# Fitting a minibinder to a WSC-domain protein from Lentinus tigrinus

The landmark of this site is a tryptophan on one of the target's strands, with other aromatic rings beside it and leucine-bearing loops around them. The target is a WSC-domain-containing protein from the fungus Lentinus tigrinus, and the binder is a helical miniprotein of 65 residues. Every structure and every effect on binding described here comes from computation, not experiment.

Target sequence: MRFTPLTLIALALPVYVYSFDPPTLPFGWTTWYACVVDNPSRVIVDDVITQSSNNTPAACIEHCDAQLYLWAGVEYSNECHCGIGLQPLGPPPQAPVSECDLPCSGDPNLACGGSWRIQIYLCTGLPRCGA

Starting binder: DDIEEIIEILEAYLPESLREELRRMPDEDVELVFQAAFEIHQQGGDPAEDIEYIIRRILRHRRRQ

Structure prediction before any mutation:
Amino acid sequence: MRFTPLTLIALALPVYVYSFDPPTLPFGWTTWYACVVDNPSRVIVDDVITQSSNNTPAACIEHCDAQLYLWAGVEYSNECHCGIGLQPLGPPPQAPVSECDLPCSGDPNLACGGSWRIQIYLCTGLPRCGA
Amino acid sequence: DDIEEIIEILEAYLPESLREELRRMPDEDVELVFQAAFEIHQQGGDPAEDIEYIIRRILRHRRRQ
Repeated sequence: MRFTPLTLIALALPVYVYSFDPPTLPFGWTTWYACVVDNPSRVIVDDVITQSSNNTPAACIEHCDAQLYLWAGVEYSNECHCGIGLQPLGPPPQAPVSECDLPCSGDPNLACGGSWRIQIYLCTGLPRCGA
Repeated sequence: DDIEEIIEILEAYLPESLREELRRMPDEDVELVFQAAFEIHQQGGDPAEDIEYIIRRILRHRRRQ
């Protein structure tokens, strides 16, 4: 009988590599910037932030679109951001997509930004978004 | 000065009735129209269709505020 009684372990820990699914977006909405550095002044102009335990890119976009916002963003898993522009004018500071790595509160297979990292969506479609 | 140049650029793509609306918009909203149009144009969009749509959506949003 030969086993070492203290060799436990099993630990081939599953190394969780987050591999997020691409989101399905509401009609007319486009992923505009994959990952942007946010800041306390906010990249989204007139930023209206709603926290939701069911946050996904689609749910956030539907929420913003119903209020006729032009821009939407998901941040920090549970934050939905709506607004009418971006600041500063010109492209906001981009971040690597790997920094938008928090699972959405509404679907762990989808990415919803990160700490001070926001995914930005724009209503670009004709016919009009949400029509 | 800059805002007048932006307005002149945007007006080139608008029917007369929307030119009047654009000139009534606050300067900061005109800049947001230009920003969205510029972003879409850089992605290969058509400024003429996009500018009218952007203006109407911002105006509808402001009316709901």

On helix 3 of the starting binder, L32 rests against target V45 and I84, Q35 hydrogen-bonds to the backbone of target L86, and E39, I40 and Q43 gather around the landmark, target W32. On helix 4, Y53 reaches the target's C-terminal stretch, R57 forms a salt bridge with target D65, and R60, H61 and R64 surround target L68. Each trial puts a mutation into the best design so far, called the template, and is judged against it.

## The aromatic patch and the loops facing helices 3 and 4

Trial 1. Grafting E39->D onto the template loosens its predicted grip on the target. The glutamate on helix 3 lies against target W32 and Y33 and hydrogen-bonds to both. Aspartate keeps the charge but is a carbon shorter, so it may offer the rings too little reach and nonpolar surface. That is only an inference, since the variant cannot be placed reliably on the target.

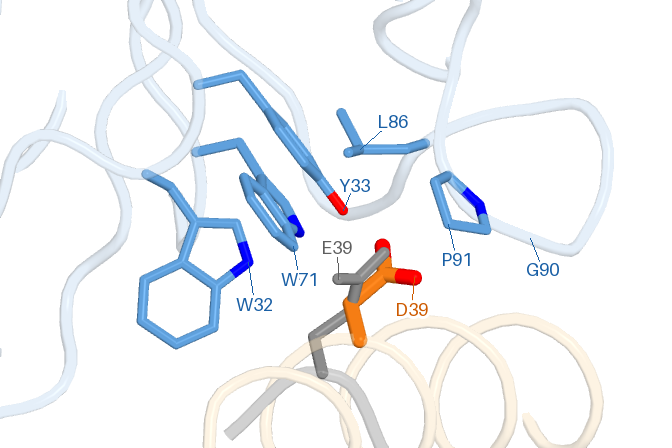
Binder E39->D, with the old side chain in gray, the new one in orange, and target residues including W32, Y33 and W71 in blue. Dashes in these pictures mark polar contacts in a single prediction; the description keeps to bonds found in a majority of the models.

Trial 2. If H61->N is engineered into helix 4, the target is expected to find the binder much the same partner. Like histidine, asparagine hydrogen-bonds to the backbone of target Q67 and touches target L68, Y69 and I84, which suggests that the job does not require a ring. The template keeps H61.

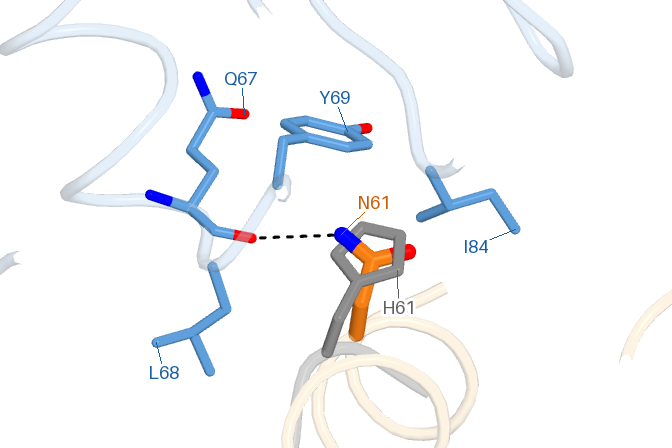
Binder H61->N beside target Q67, L68, Y69 and I84.

Trial 3. Incorporating D50->Y is predicted to leave affinity about where it is. The aspartate on helix 4 has no consistent partner on the target, whereas tyrosine lies against target T124 and L126 and hydrogen-bonds to the T124 backbone. New contacts do not automatically add up to a gain, and D50 stays.

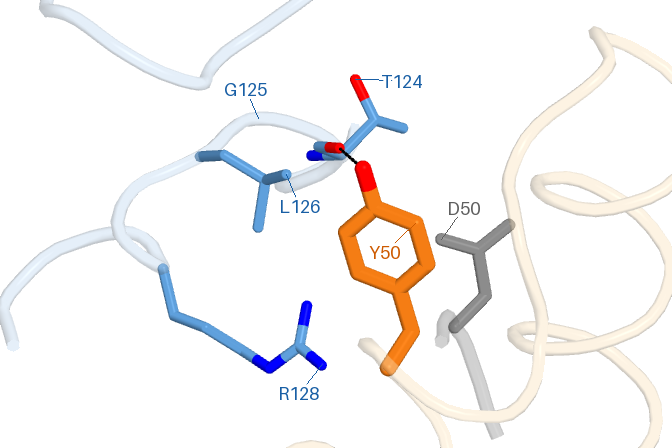
Binder D50->Y with target T124, G125, L126 and R128.

Trial 4. According to the prediction, Y53->A makes the binder better at holding the target. The tyrosine leans on target C123 and R128 and bonds to the C129 backbone, while alanine sits against target L126 and C129. Meanwhile, binder R57 and R60 gain hydrogen bonds to the backbones of target R128 and A131, respectively. Removing the ring may let the target's tail settle against helix 4 in this setting. The A53 variant becomes the template.

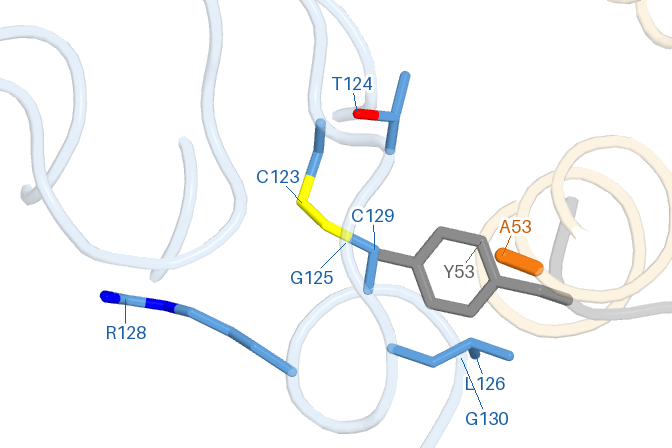
Binder Y53->A among target C123, L126, R128 and C129.

Trial 5. Putting Q35->Y onto the template weakens its modelled grip. Glutamine on helix 3 bonds to the backbone of target L86 and touches both that leucine and target L89. Tyrosine keeps only the L89 contact, and the bonds from binder R57 and R60 to the target's tail also disappear. A rigid ring probably cannot put a hydrogen-bonding group where the flexible amide does.

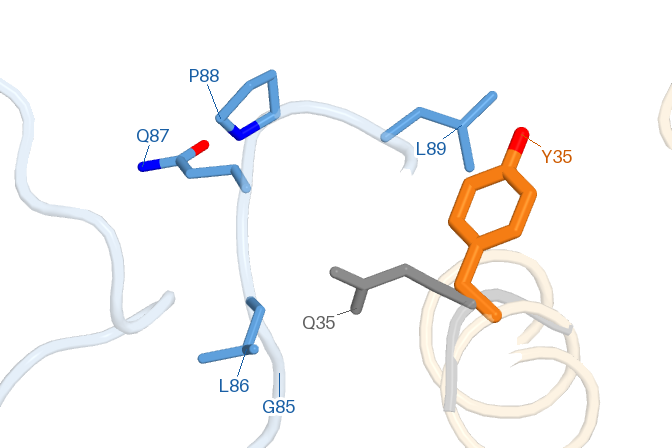
Binder Q35->Y along the target loop from G85 to L89.

## Helix 4 against target D65 and L68

Trial 6. With R57->N engineered into the binder, the target is predicted to find it a looser partner. Arginine pairs with target D65, bonds to the backbones of target Y69 and R128, and lies along target L68, L70 and C129. Asparagine manages a bond to the L68 backbone and contact with L70, and the binder shifts. Charge, length and nonpolar surface all go at once, so this trial cannot say which matters.

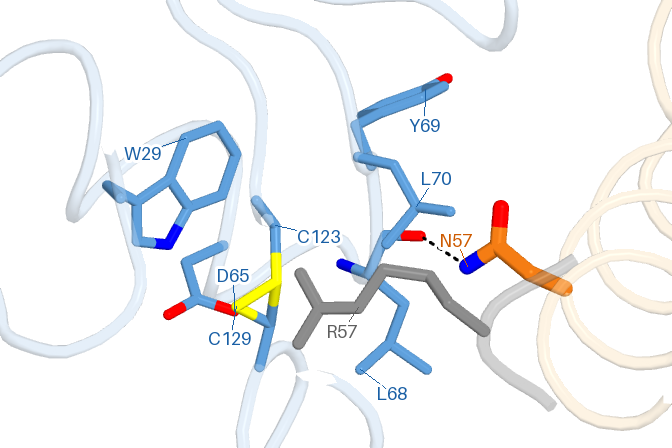
Binder R57->N with target D65, L68, Y69 and L70.

Trial 7. Incorporating R57->V is expected to reduce affinity. Valine retains only the contact with target L70, giving up the salt bridge and backbone bonds, and the binder again moves. Being hydrophobic seems not to be enough. Valine is short, and its branch next to the backbone is also a poor fit for a helix.

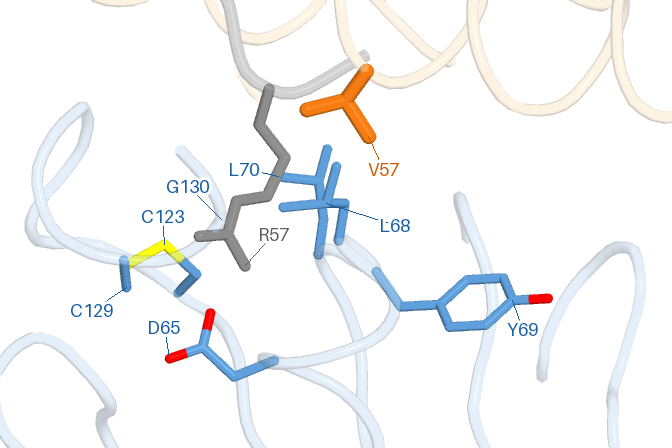
Binder R57->V near target D65, L68, L70 and C129.

Trial 8. By the prediction, R57->W makes the binder far worse at holding the target. No trustworthy bound arrangement emerges, so there are no new contacts to read. Plausibly, the broad, rigid indole cannot follow arginine's path past target L68 and L70.

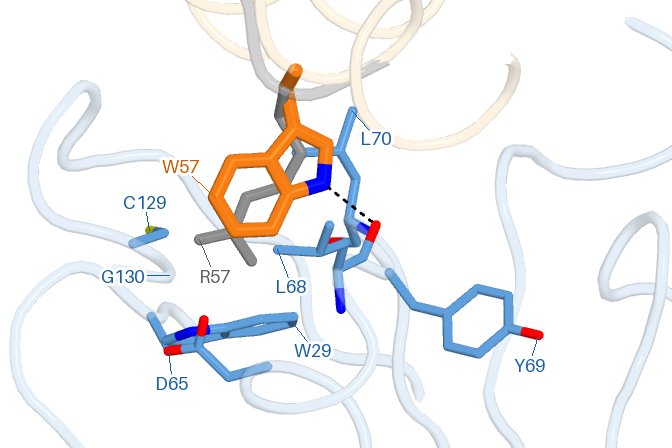
Binder R57->W with target W29, D65, L68 and L70.

Trial 9. Grafting H61->Q onto the template loosens its computed grip. Glutamine keeps the bond to the target Q67 backbone and adds one to target Y69, but loses histidine's contact with target L68. The binder repositions, and on helix 3, Q35 no longer nestles against target L86 while E39 lets go of target Y33. Since asparagine is tolerated on the earlier template, the longer amide may be satisfying its own bonds at the expense of the wider fit.

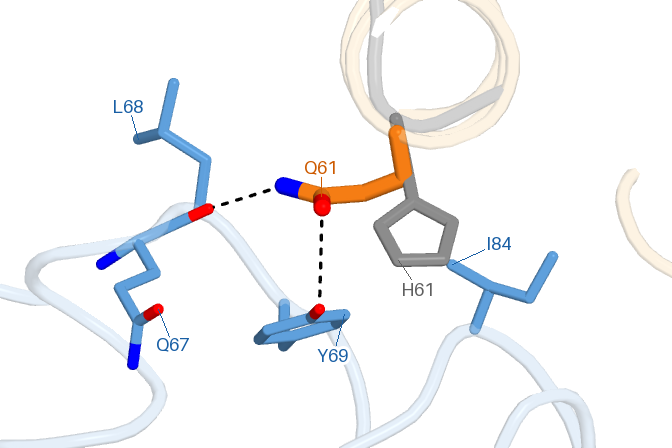
Binder H61->Q with target Q67, L68, Y69 and I84, the old binder superimposed on the new pose.

Trial 10. If R60->K is built in, the target should, by the model, find an essentially unchanged partner. Lysine reproduces arginine's contacts with target L68 and A131, including the hydrogen bond to the A131 backbone. Either long, positive side chain appears to serve, and R60 remains.

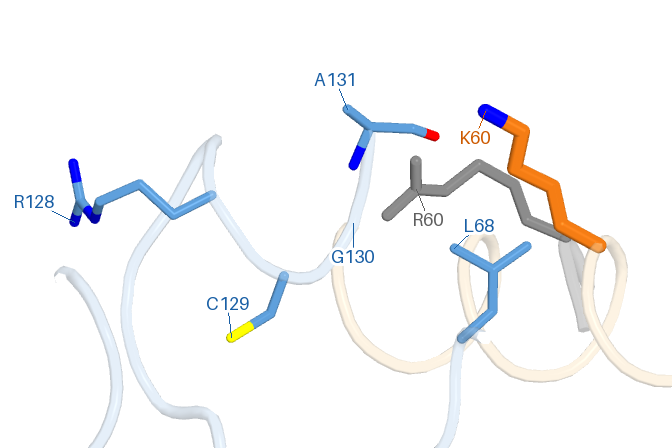
Binder R60->K with target L68 and the stretch from R128 to A131.

## Hydrophobic surfaces under both helices

Trial 11. Incorporating F38->Q on helix 3 is not predicted to alter affinity appreciably. Phenylalanine touches target L89 and G90, while glutamine finds no lasting contact. The binder shifts, bringing its I54 onto target L126 and its I58 onto target L70, which may offset the losses. The template retains F38.

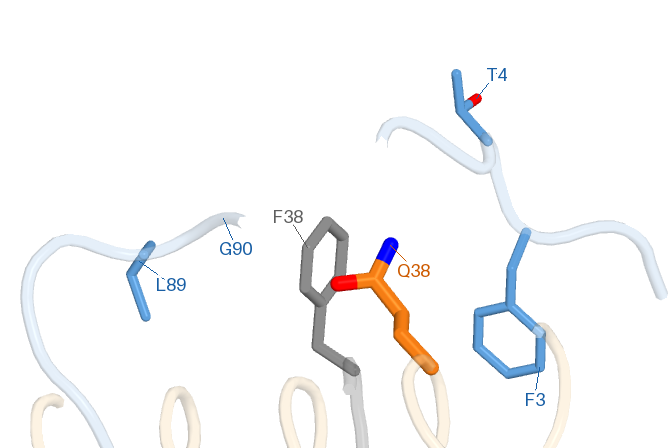
Binder F38->Q with target F3, T4, L89 and G90.

Trial 12. According to the model, R57->H leaves the binder much worse at holding the target. As with tryptophan, the variant has no dependable placement. Histidine is shorter than arginine and mostly uncharged, and the two results together suggest that this spot on helix 4 accommodates rings poorly.

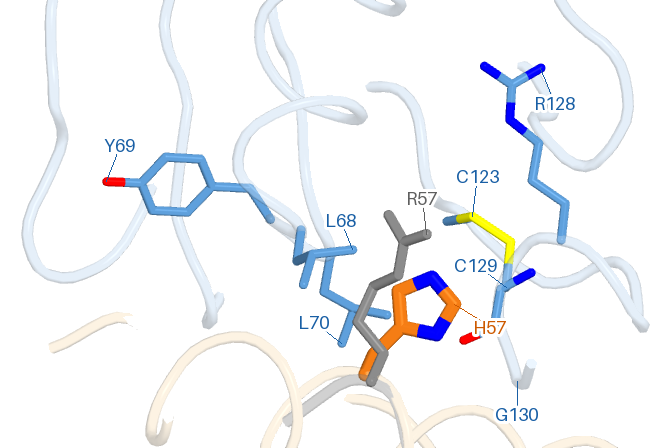
Binder R57->H, overlaid on the earlier design's pose, with target L68, Y69, L70 and C129.

Trial 13. Adding E39->L to the template improves its predicted grip. Glutamate touches target W32, Y33 and W71 and hydrogen-bonds to Y33. Leucine gives up Y33, keeps both tryptophans and reaches target L122. The likely advantage is that it covers a greasy patch without the cost of stripping water from a charge, a cost aspartate would also pay. The binder shifts too, gaining a bond from its Q35 to the target L89 backbone and losing those from its R57 and R60 to the target's tail. The template now carries L39 and A53.

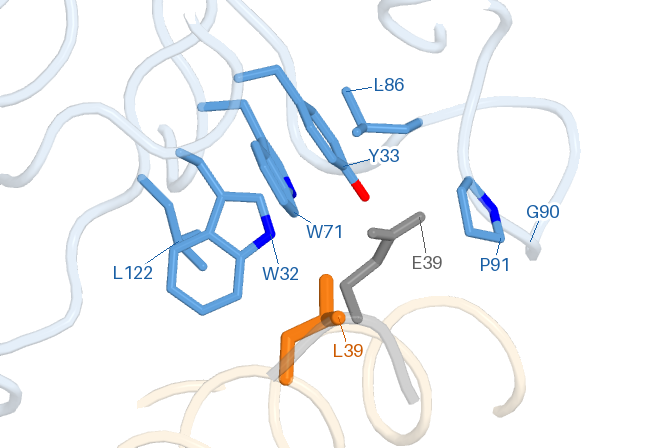
Binder E39->L among target W32, Y33, W71 and L122.

Trial 14. If R57->L is engineered into this template, the target is predicted to find it about as tight a partner as before. Leucine loses the salt bridge to target D65 and the bond to the target Y69 backbone, yet still touches both target L68 and L70. Asparagine and valine do not lie against L68 in this way, so spanning the two leucines may matter more than charge. Those variants come from a different template, however, which limits the comparison. R57 stays.

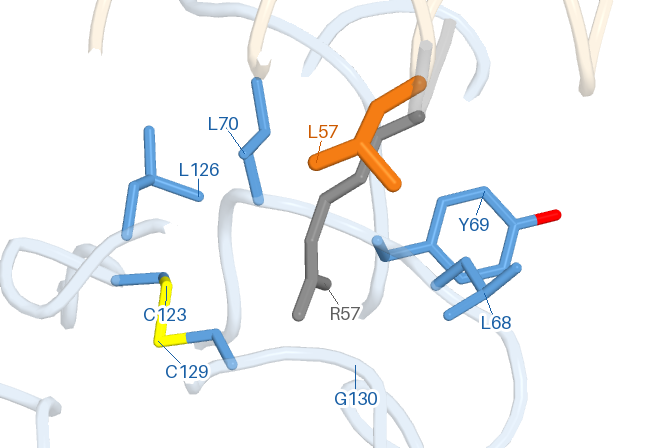
Binder R57->L with target L68, Y69, L70 and C123.

## The rim around target L126 and I84

Trial 15. Incorporating D50->F lowers the predicted affinity. In this template the aspartate touches target L126, and phenylalanine contacts target T124 instead. Some backbone hydrogen bonds appear elsewhere, but binder I40 loses target T124, binder I54 loses target L126, and binder L32 loses target V45. The ring may be displacing useful packing. Tyrosine's neutral result at this position could reflect its extra hydroxyl or simply the different template.

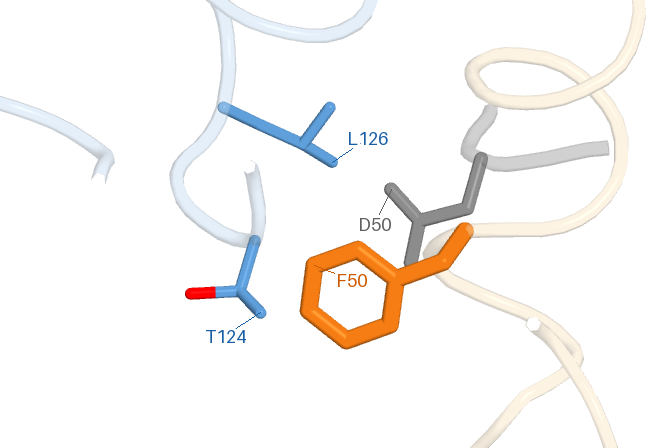
Binder D50->F beside target T124 and L126.

Trial 16. According to the prediction, A53->Y makes the binder no better or worse at holding the target. Alanine touches target L126 and P127. The restored tyrosine meets target C123, G125 and R128 and regains its bond to the C129 backbone, while binder I54 loses target L70 and L126. The trade seems to balance, so alanine's earlier advantage apparently depends on the rest of the design, which now includes L39. The template keeps A53.

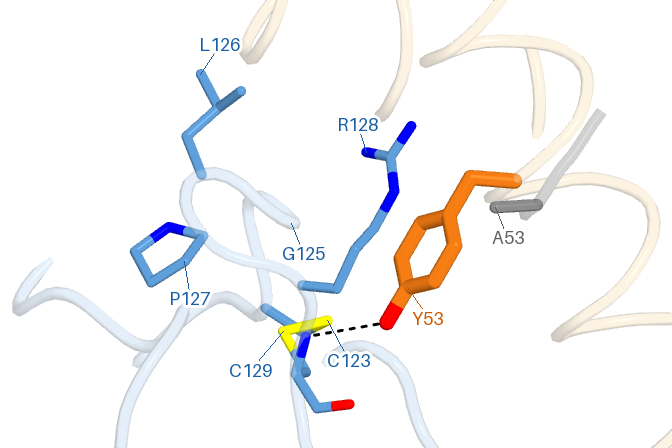
Binder A53->Y with target C123 and the stretch from G125 to C129.

Trial 17. Grafting D29->T onto the template greatly improves its predicted grip. The aspartate on helix 3 only grazes target I84, and threonine has no persistent target contact. Elsewhere, binder I40 gains target L122, and binder R57 exchanges its contact with target L70 for one with C123 and a bond to the L68 backbone. Binder H61 loses target I84, and the salt bridge from binder R62 to target D46 goes. These contacts do not explain so large a gain. T29 is carried forward.

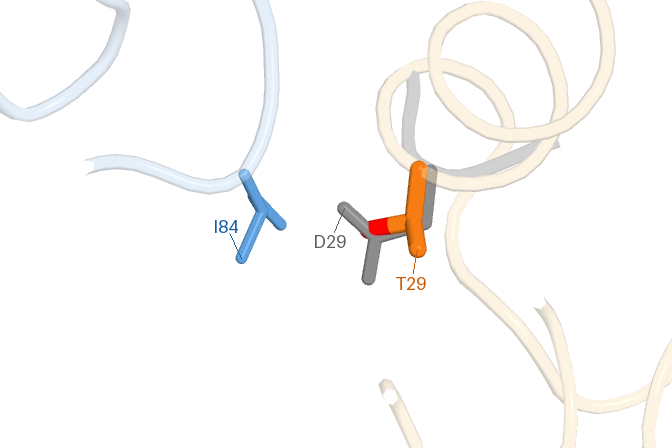
Binder D29->T near target I84.

## The interface as a whole

The best design combines Y53->A, E39->L and D29->T. It is predicted to bind far better than the starting design, and its interface is modelled with confidence.

Final binder: DDIEEIIEILEAYLPESLREELRRMPDETVELVFQAAFLIHQQGGDPAEDIEAIIRRILRHRRRQ

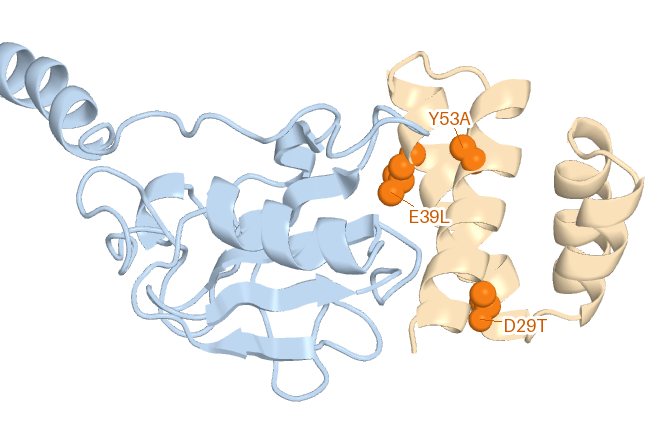
The whole final complex, with the target in pale blue, the binder in pale orange, and side chains that differ from the start as orange spheres.

On helix 3, the predictions favor leucine over an acidic residue at position 39, against target W32 and W71. They favor glutamine over tyrosine at 35, where the amide bonds to the backbones of target L86 and L89. Binder L32, I40 and Q43 fill out this face, although no trial tests them. Threonine is strongly preferred to aspartate at 29, for reasons that remain unclear.

On helix 4, the predictions favor a non-aromatic side chain at 57 that is long enough to lie against target L68. Arginine does this while pairing with target D65, and leucine does about as well on the template where it is tried. Position 61 suits histidine or asparagine, each bonding to the target Q67 backbone while touching target L68, and position 60 accepts arginine or lysine. Alanine is enough at 53, though its edge over tyrosine depends on context.

The changes to avoid, on these predictions, are rings at 57 above all, then asparagine or valine there, aspartate at 39, tyrosine at 35, glutamine at 61 and phenylalanine at 50. Overall, the modelled target favors a binder that covers its tryptophans and leucines with well-fitted nonpolar surface and offers hydrogen bonds to its exposed loop backbone.